# Side-chain replacements in an antibody Fv against an archaeal lipoate–protein ligase

The target was an archaeal lipoate–protein ligase: MKIGIYEYKAKKGLIRATVSLFDDSIEVKITGDFLIFPEDMVWELENSLRGIKPEEELISRKVEEVLSNATMIGCTVDDFKKTIIGALREVVP

The starting Fv, numbered sequentially along each chain, was: VH: QVQLVQSGAEVKKPGASVKVSCKAFGYKFTNPEMHWVRQAPGQGLEWVGWILPSSGATKYAQKFQGRVTMTRDTSISTAYMELSRLRSDDTAVYYCAREGSRIAYTLTFVWGQGTMVTVSS VL: DIQMTQSPSSVSASVGDRVTIACRASQDIIRFLNWYQQRPGKAPQLLIYAANKLKSGVPSRFSGSGSGTDFTLTINSLQPEDFATYYCQQDITFLLTFGGGTKLEIK

Computed backbone of the complex, before any changes:
């Protein structure tokens, strides 16, 4: 198992992603200090990414799909995409 | 305020199965995953696996793959761990544990009180 | 997997002593490290989270330090109730791992 970590400073907050790579699948853990409503959207995003292939376009689509239903203050959907993809790039050439 | 309450002690014979329950109080049970950790007498802490109560998705440590089944009943906020084909070295205290908020800079865990499972011939 | 190596495995000390326990992660876990205290016959109790933050109600004689891969738990002026086993644990991923424990015994 390989682990990539990336931290992104949004306009108002900090987003951290930890990507665990298992052969041909990933898990993503998201932490930090940011405002998202409902708060459960963070767990729903993590769950949507659980076990998917380590592909940037797939991740971007999943992030957009899930977080389109969330309200964020001081951060954006793209901030989450950048953070997760940044962490992925540490474990995928 | 967050509390995990586990079922009582069990005594089993080798080859039997045991099912331990963990009832959650004081939070929305569907999130996050519920972990199970065991500790044999005089030994350290050993992760068994987790269940995500919202979907029922599970992940088990390799050592337990094929012998452990984790389930939940969201209507009563209860997680279950069943271990089959018990051996004497499965004698341990089994804990459930829940992760804290993702949004805080830090992650913490809340633990149940433990369930002693004794396997003796 | 992230392996957690804890040292020493045991230590004997007297009331009033200062004790330091080390924990090393096999890779960078930033500050995603917890310390637990476990008294005989009891469940582990969270002592320190995020490497250096005391859980509410924990005496100030306990302190944690470190980041990245190397972490320490320090107990200043040991009290009789501090004789227990201490575990470090990482939670940066969903696959939790624990140190092997450090048993603190009264001399």
């Amino acid at each position: 198992m390989k682990i990539g970590i990336y931290e992104y400073k949004a306009k108002k907050g900090l987003i951290r992603a930890t990507v665990s790579l298992f052969d041909d699948s990933i898990e993503v853990k998201i932490t930090g200090d940011f405002l998202i409503f409902p708060e459960d959207m963070v767990w729903e995003l993590e769950n949507s990414l659980r076990g998917i292939k380590p592909e940037e376009e797939l991740i971007s689509r999943k992030v957009e799909e899930v977080l389109s239903n969330a309200t964020m203050i001081g951060c954006t959907v793209d901030d989450f995409k950048k953070t997760i993809i940044g962490a992925l790039r540490e474990v995928v050439p | 305020q967050v509390q995990l309450v586990q079922s009582g002690a069990e005594v089993k014979k080798p080859g039997a199965s045991v099912k331990v329950s963990c009832k959650a109080f004081g939070y929305k049970f569907t999130n996050p995953e519920m972990h199970w950790v065991r500790q044999a007498p005089g030994q350290g802490l050993e992760w068994v696996g987790w269940i995500l109560p919202s979907s029922g998705a599970t992940k088990y440590a390799q050592k337990f793959q094929g012998r452990v089944t984790m389930t939940r009943d969201t209507s009563i906020s209860t997680a279950y761990m069943e271990l089959s084909r018990l051996r004497s070295d499965d004698t341990a205290v089994y804990y459930c544990a829940r992760e804290g908020s993702r949004i805080a800079y830090t992650l913490t865990f809340v633990w149940g009180q433990g369930t002693m499972v004794t396997v003796s011939s | 997997d992230i392996q957690m190596t804890q040292s020493p495995s045991s230590v004997s000390a007297s009331v009033g002593d200062r004790v330091t326990i080390a924990c090393r992660a096999s890779q960078d876990i930033i500050r995603f490290l917890n310390w637990y205290q476990q008294r005989p016959g009891k469940a582990p109790q969270l002592l320190i989270y995020a490497a250096n933050k005391l859980k509410s109600g924990v005496p100030s004689r306990f302190s944690g330090s470190g980041s990245g891969t190397d972490f320490t738990l320090t107990i200043n002026s040991l009290q009789p109730e501090d004789f227990a086993t201490y575990y470090c644990q990482q939670d940066i991923t969903f696959l939790l791992t624990f140190g092997g424990g450090t048993k603190l015994e009264i001399k």

All structures and binding effects came from computational prediction, not laboratory measurement.

## Heavy-chain isoleucine 103 to valine

Relative to the starting design, changing heavy-chain isoleucine 103 to valine seemed to leave predicted complex formation unaffected. The shorter side chain still met target Glu39, while exchanging Phe34 and Val42 for Ile36. The starting sequence remained the working design.

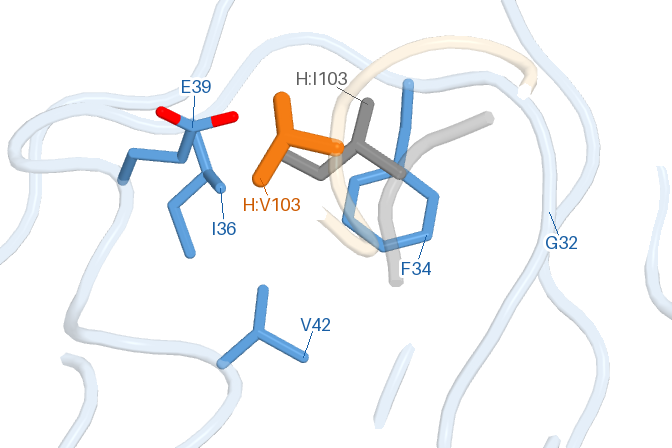
Heavy-chain isoleucine 103 (gray) to valine (orange), with target Phe34, Ile36, Glu39 and Val42 (blue). The close-ups each come from a single predicted structure, whose polar contacts are dashed; the text goes by what most predictions agree on, which may be fewer bonds.

## Heavy-chain asparagine 31 to aspartate

The heavy-chain asparagine 31 to aspartate mutant was expected to bind about as well as the working design. A hydrogen bond to target Asp40 gave way to like-charge proximity with Asp40 and Glu44, perhaps offset by a new backbone hydrogen bond to Asn47. Asparagine was kept.

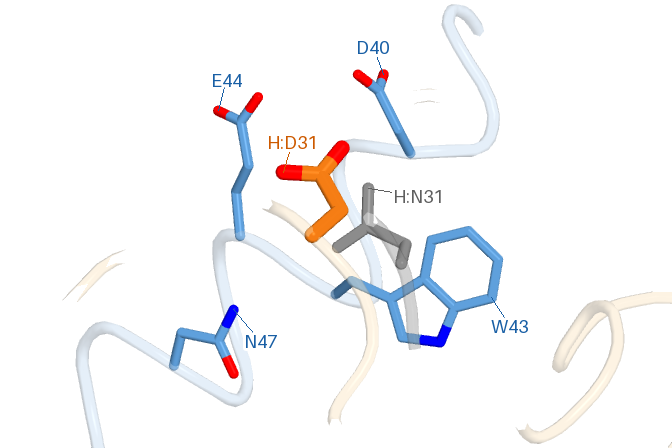
Heavy-chain asparagine 31 to aspartate, with target Asp40, Trp43, Glu44 and Asn47.

## Heavy-chain proline 32 to asparagine

The predicted outcome for heavy-chain proline 32 to asparagine, against the working design, was a loss. Proline had rested against target Trp43. The mutant could not be placed reliably, so disruption of that ring contact was only a possible explanation.

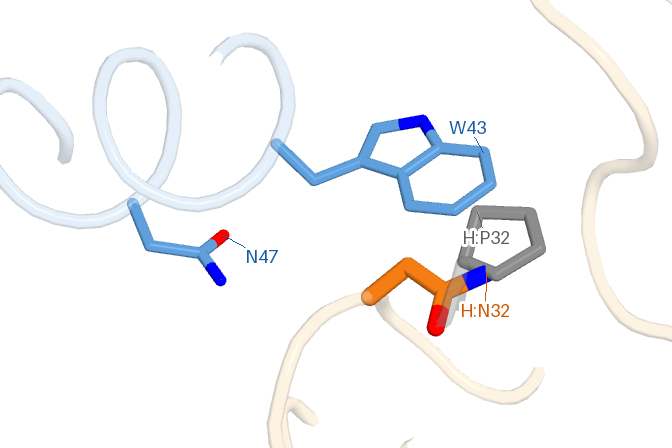
Heavy-chain proline 32 to asparagine, with target Trp43 and Asn47.

## Light-chain isoleucine 30 to tyrosine

Light-chain isoleucine 30 to tyrosine yielded a binder predicted to grip more firmly than the working design. Isoleucine had touched target Ile5 and Arg16; tyrosine kept only Ile5, which light-chain Phe32 now reached in place of light-chain Ile92. Aromatic rings may have covered this hydrophobic strand residue better. The replacement was carried forward.

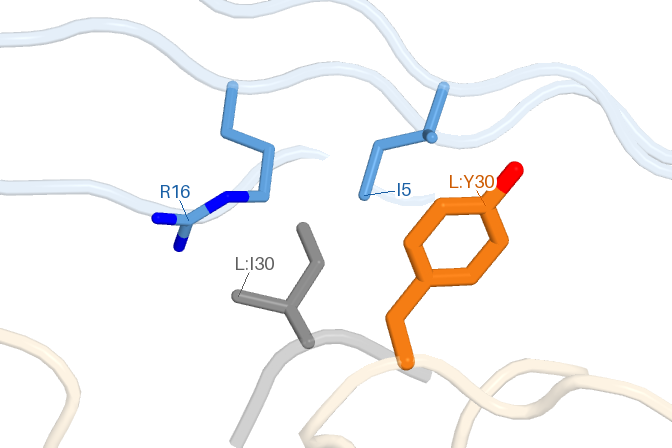
Light-chain isoleucine 30 to tyrosine, with target Ile5 and Arg16.

## Heavy-chain asparagine 31 to histidine and glutamate 33 to glutamine

Carrying heavy-chain asparagine 31 to histidine and glutamate 33 to glutamine, the binder matched the working design in modelled strength. Histidine hydrogen-bonded to target Glu44 instead of Asp40, while glutamine gave up a salt bridge to Arg50. Their effects could have been small or offsetting, and neither was retained.

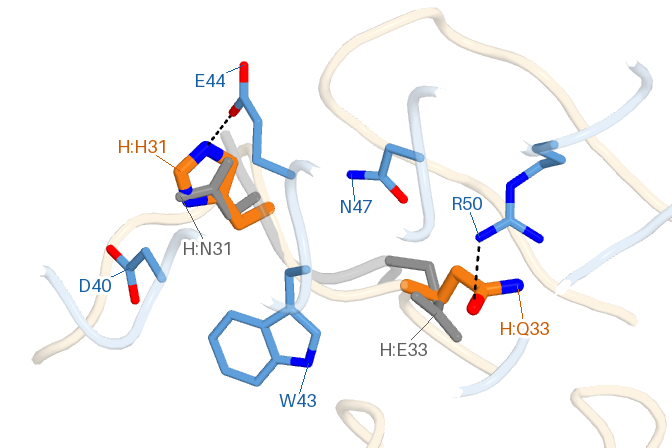
Heavy-chain asparagine 31 to histidine and glutamate 33 to glutamine, with target Asp40, Glu44 and Arg50.

## Heavy-chain arginine 102 to histidine and tyrosine 105 to leucine

Predicted binding with heavy-chain arginine 102 to histidine and tyrosine 105 to leucine was impaired. Both new residues made backbone hydrogen bonds to target Gly32, and histidine also bonded to Trp43 and Glu46. These may not have repaid the loss of arginine's salt bridge to Glu46 or of tyrosine's ring against Gly32, but the two effects could not be separated.

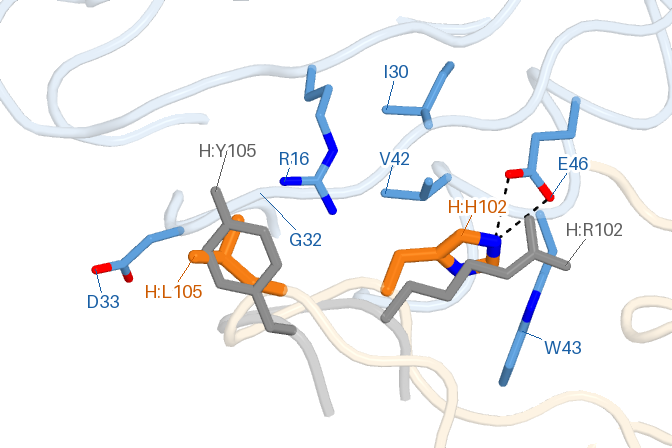
Heavy-chain arginine 102 to histidine and tyrosine 105 to leucine, with target Gly32, Trp43 and Glu46.

## Heavy-chain isoleucine 103 to valine, with light-chain Tyr30

In the updated working design, heavy-chain isoleucine 103 to valine again appeared not to affect computed complex formation. Either side chain lay against target Glu39, suggesting that the extra methyl group contributed little. Isoleucine stayed.

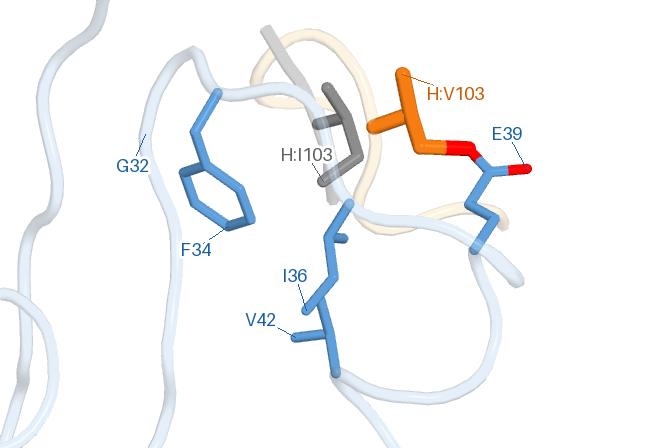
Heavy-chain isoleucine 103 to valine, with target Phe34, Glu39 and Val42.

## Heavy-chain asparagine 31 to lysine

The heavy-chain asparagine 31 to lysine mutant was predicted to bind about as avidly as the working design. Lysine traded the hydrogen bond to target Asp40 for a salt bridge to Glu44, keeping the Trp43 and Asn47 contacts. This apparently even exchange was not adopted.

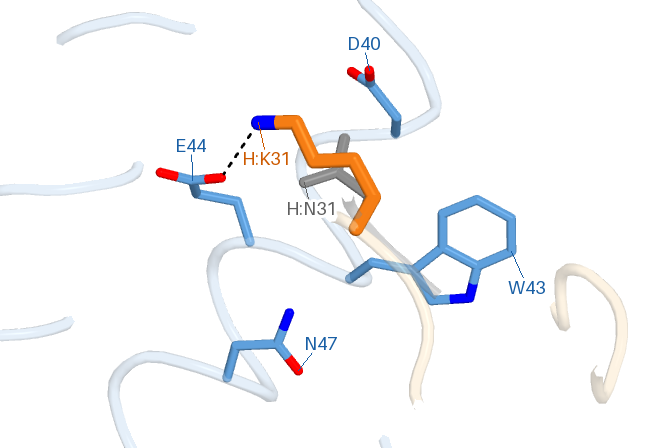
Heavy-chain asparagine 31 to lysine, with target Asp40, Trp43, Glu44 and Asn47.

## Light-chain isoleucine 92 to tyrosine and phenylalanine 94 to histidine

The computed result for light-chain isoleucine 92 to tyrosine with phenylalanine 94 to histidine was a large loss against the working design. Phenylalanine had spanned target strand residues Glu27, Val28 and Lys29, as well as Glu46 and Arg50; the smaller, more polar histidine reached only Glu27 and Lys29. Tyrosine kept target Ile3 but exchanged Thr18 for Ile5. Either replacement could have been responsible.

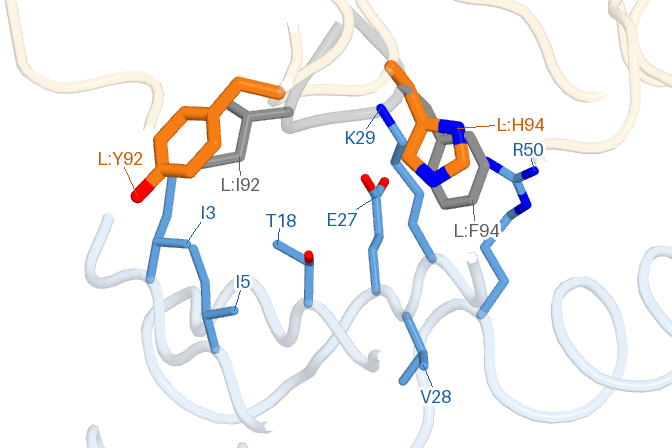
Light-chain isoleucine 92 to tyrosine and phenylalanine 94 to histidine, with target Ile3, Ile5, Glu27 and Lys29.

## Heavy-chain arginine 98 to glutamine

Heavy-chain arginine 98 to glutamine gave a binder expected to hold the target just as firmly as the working design. Arginine had only grazed target Trp43, and glutamine made no consistent contact, as befitted a peripheral position. Arginine was retained.

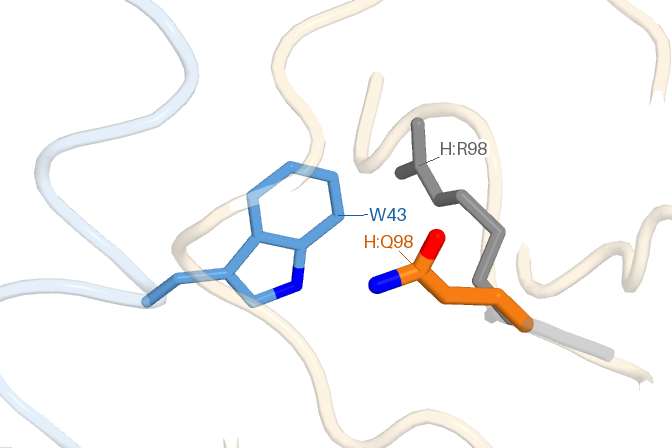
Heavy-chain arginine 98 to glutamine, with target Trp43.

## Heavy-chain glutamate 33 to arginine

With heavy-chain glutamate 33 to arginine, the binder formed a stronger predicted interaction than the working design. The charge reversal replaced a salt bridge to target Arg50 with one to Glu27. Although arginine now lay near the like-charged Arg50, a long cation probably suited a neighborhood containing both Glu27 and Glu46. This mutant became the working design.

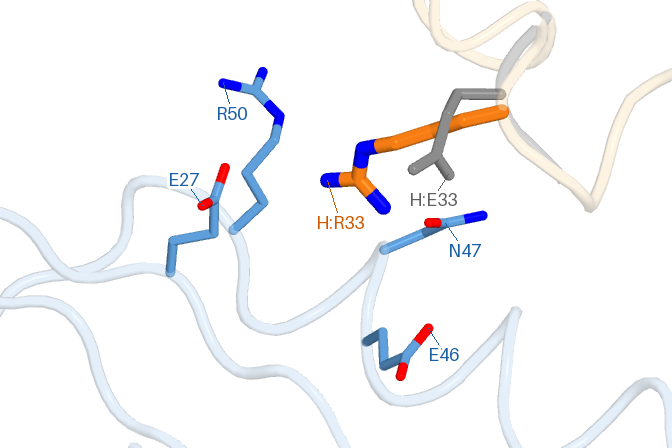
Heavy-chain glutamate 33 to arginine, with target Glu27, Glu46 and Arg50.

## Heavy-chain glycine 100 to tyrosine

Modelled binding was impaired by heavy-chain glycine 100 to tyrosine. Like glycine, the ring scarcely reached target Trp43. Some contacts formed elsewhere, but heavy-chain Arg102 and Ile103 lost their packing against target Glu46 and Glu39, respectively, suggesting that the bulk disturbed the loop.

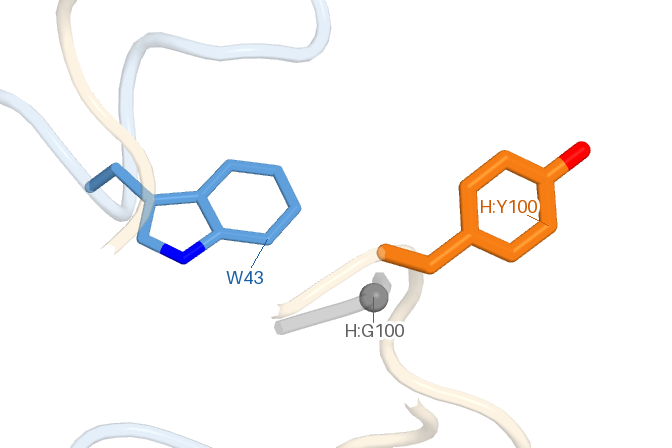
Heavy-chain glycine 100 to tyrosine, with target Trp43.

## Heavy-chain proline 32 to leucine

Relative to the working design, heavy-chain proline 32 to leucine was predicted to disfavor complex formation strongly. Leucine still touched target Trp43, but heavy-chain Tyr105 lost contact with target Leu14 and Arg16. Since polar and hydrophobic replacements both fared worse, proline's compact shape or backbone constraint probably mattered.

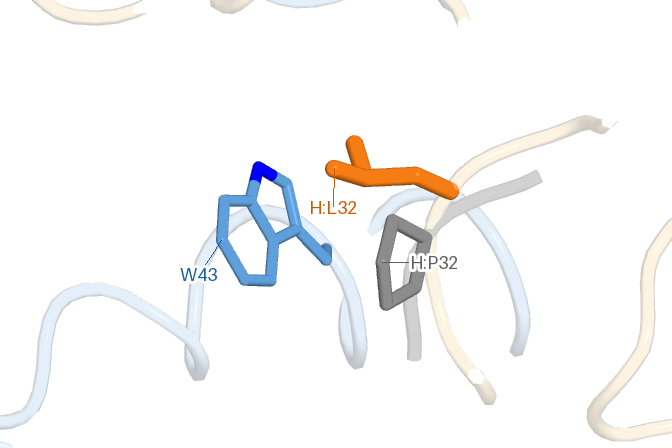
Heavy-chain proline 32 to leucine, with target Trp43.

## Heavy-chain asparagine 31 to serine

The heavy-chain asparagine 31 to serine mutant was expected to bind about as well as the working design. Serine hydrogen-bonded to target Glu44 rather than Asp40. Like every replacement tried here, it touched Trp43 and bonded to Asn47 through its backbone, which may explain the tolerance. It was not carried forward.

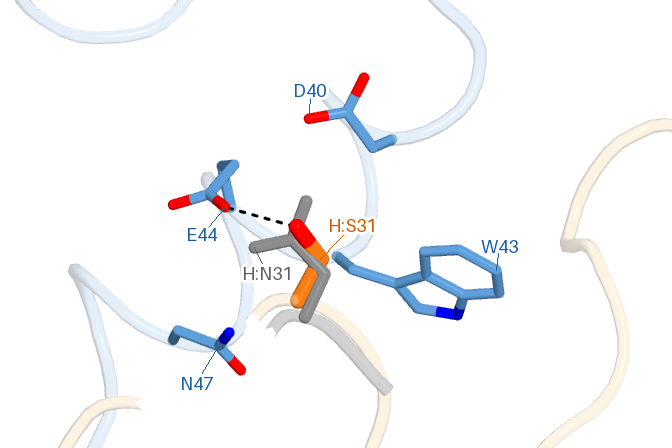
Heavy-chain asparagine 31 to serine, with target Asp40, Trp43, Glu44 and Asn47.

## Heavy-chain lysine 28 to aspartate and alanine 57 to tryptophan

The predicted outcome for heavy-chain lysine 28 to aspartate with alanine 57 to tryptophan was a gain over the working design. Alanine had merely brushed target Arg50, whereas the broad indole covered Glu46, Asn47 and Arg50. Position 28 lost its salt bridge to target Glu44, and heavy-chain Arg33 switched partners from target Glu27 to Glu46 while settling against Trp43. Both replacements were kept, although this mutant alone could not apportion credit.

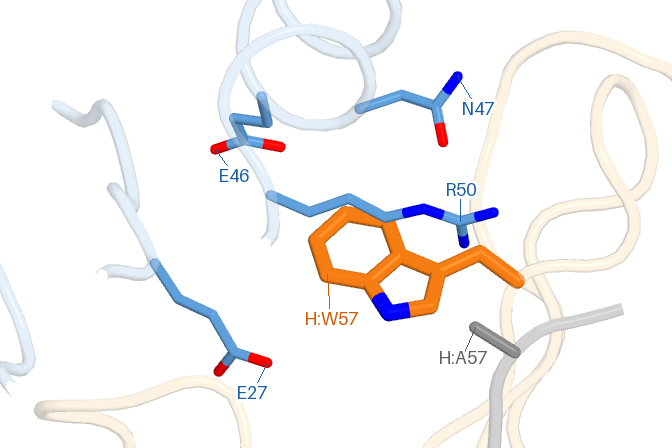
Heavy-chain alanine 57 to tryptophan, with target Glu27, Glu46, Asn47 and Arg50.

## Heavy-chain tryptophan 57 to serine

Heavy-chain tryptophan 57 to serine yielded a binder modelled to grip far less firmly than the working design. A hydrogen bond to target Arg50 replaced the indole's broad packing, and heavy-chain Arg33 lost target Trp43 and Glu46. Because heavy-chain Asp28 was unchanged, tryptophan was the likely source of the preceding gain.

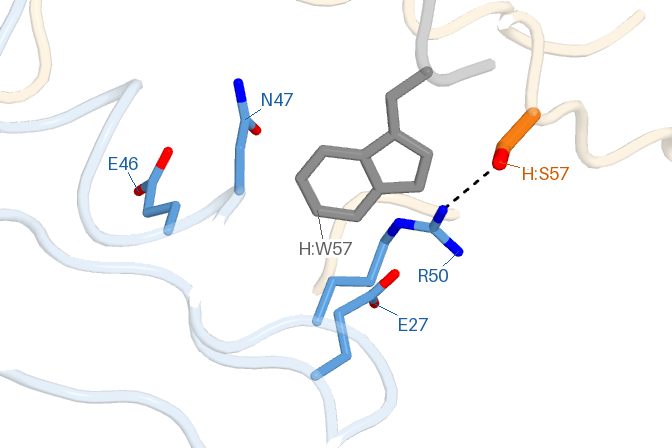
Heavy-chain tryptophan 57 to serine, with target Glu46, Asn47 and Arg50.

## Heavy-chain tryptophan 57 to glycine and tyrosine 105 to arginine

Carrying heavy-chain tryptophan 57 to glycine and tyrosine 105 to arginine, the binder formed a much weaker computed interaction than the working design. Glycine retained only a marginal contact with target Arg50. Tyrosine had lain against target Gly32 and Asp33, whereas arginine hardly reached Asp33 despite its complementary charge. Losing the indole may have sufficed, leaving arginine's share unknown.

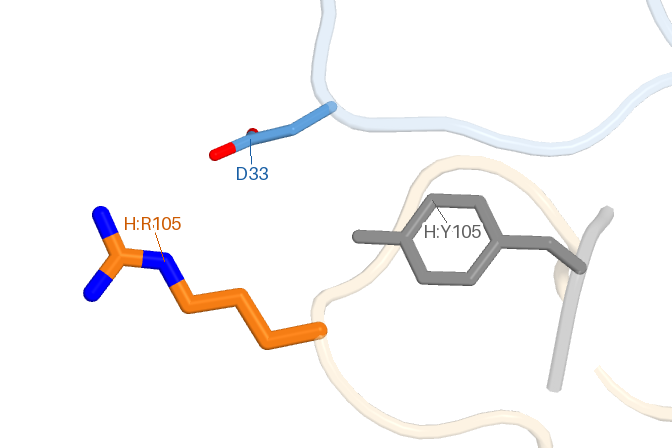
Heavy-chain tyrosine 105 to arginine, with target Asp33 and the old binder superimposed on the new pose.

## Heavy-chain serine 55 to isoleucine

Predicted binding with heavy-chain serine 55 to isoleucine was severely impaired. Serine had hydrogen-bonded to target Asn47; isoleucine, lacking a hydroxyl, only skimmed Asn47 and Arg50. Heavy-chain Trp57 also lost Asn47, so the branched side chain may have unsettled neighboring packing.

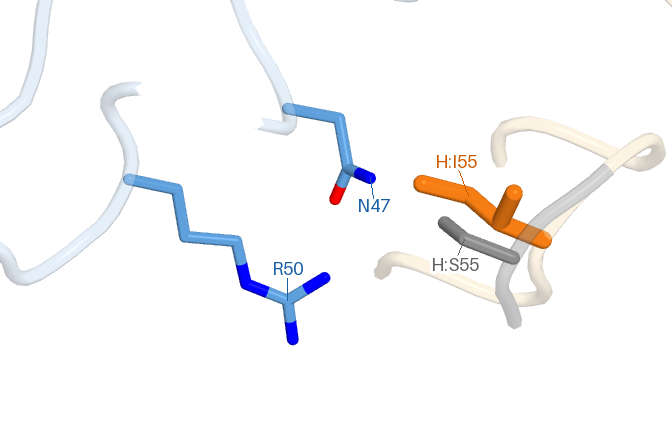
Heavy-chain serine 55 to isoleucine, with target Asn47 and Arg50.

## The final design and the target's preferences

The best design combined light-chain Tyr30 with heavy-chain Asp28, Arg33 and Trp57, and was predicted to bind far better than the start: VH: QVQLVQSGAEVKKPGASVKVSCKAFGYDFTNPRMHWVRQAPGQGLEWVGWILPSSGWTKYAQKFQGRVTMTRDTSISTAYMELSRLRSDDTAVYYCAREGSRIAYTLTFVWGQGTMVTVSS VL: DIQMTQSPSSVSASVGDRVTIACRASQDIYRFLNWYQQRPGKAPQLLIYAANKLKSGVPSRFSGSGSGTDFTLTINSLQPEDFATYYCQQDITFLLTFGGGTKLEIK

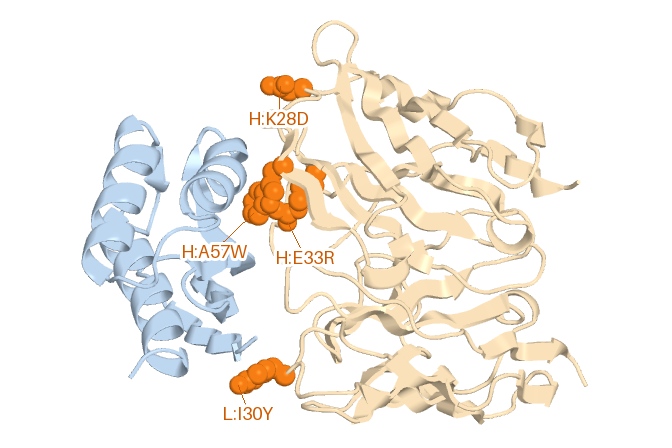
The final complex, with the target pale blue, the binder pale orange and side chains differing from the start as orange spheres.

Along the target surface from Trp43 to Arg50, the predictions favored heavy-chain proline at 32 against Trp43, arginine at 33 paired with Glu46, a small hydrogen-bonding residue at 55 beside Asn47, and a broad aromatic at 57. On the target's strands, they favored tyrosine at light-chain 30 over Ile5, while the backbone of light-chain Asp91 and Thr93 bonded to target Lys29. Support for keeping the hydrophobic light-chain Ile92 and Phe94, and heavy-chain Arg102 and Tyr105, came only from paired replacements.

Heavy-chain positions 31, 98 and 103 tolerated the changes tried, and a new salt bridge alone did not ensure a predicted gain. Within the heavy chain, the predictions argued against replacing Pro32, adding bulk at Gly100, placing a branched hydrophobe at 55 or shrinking Trp57.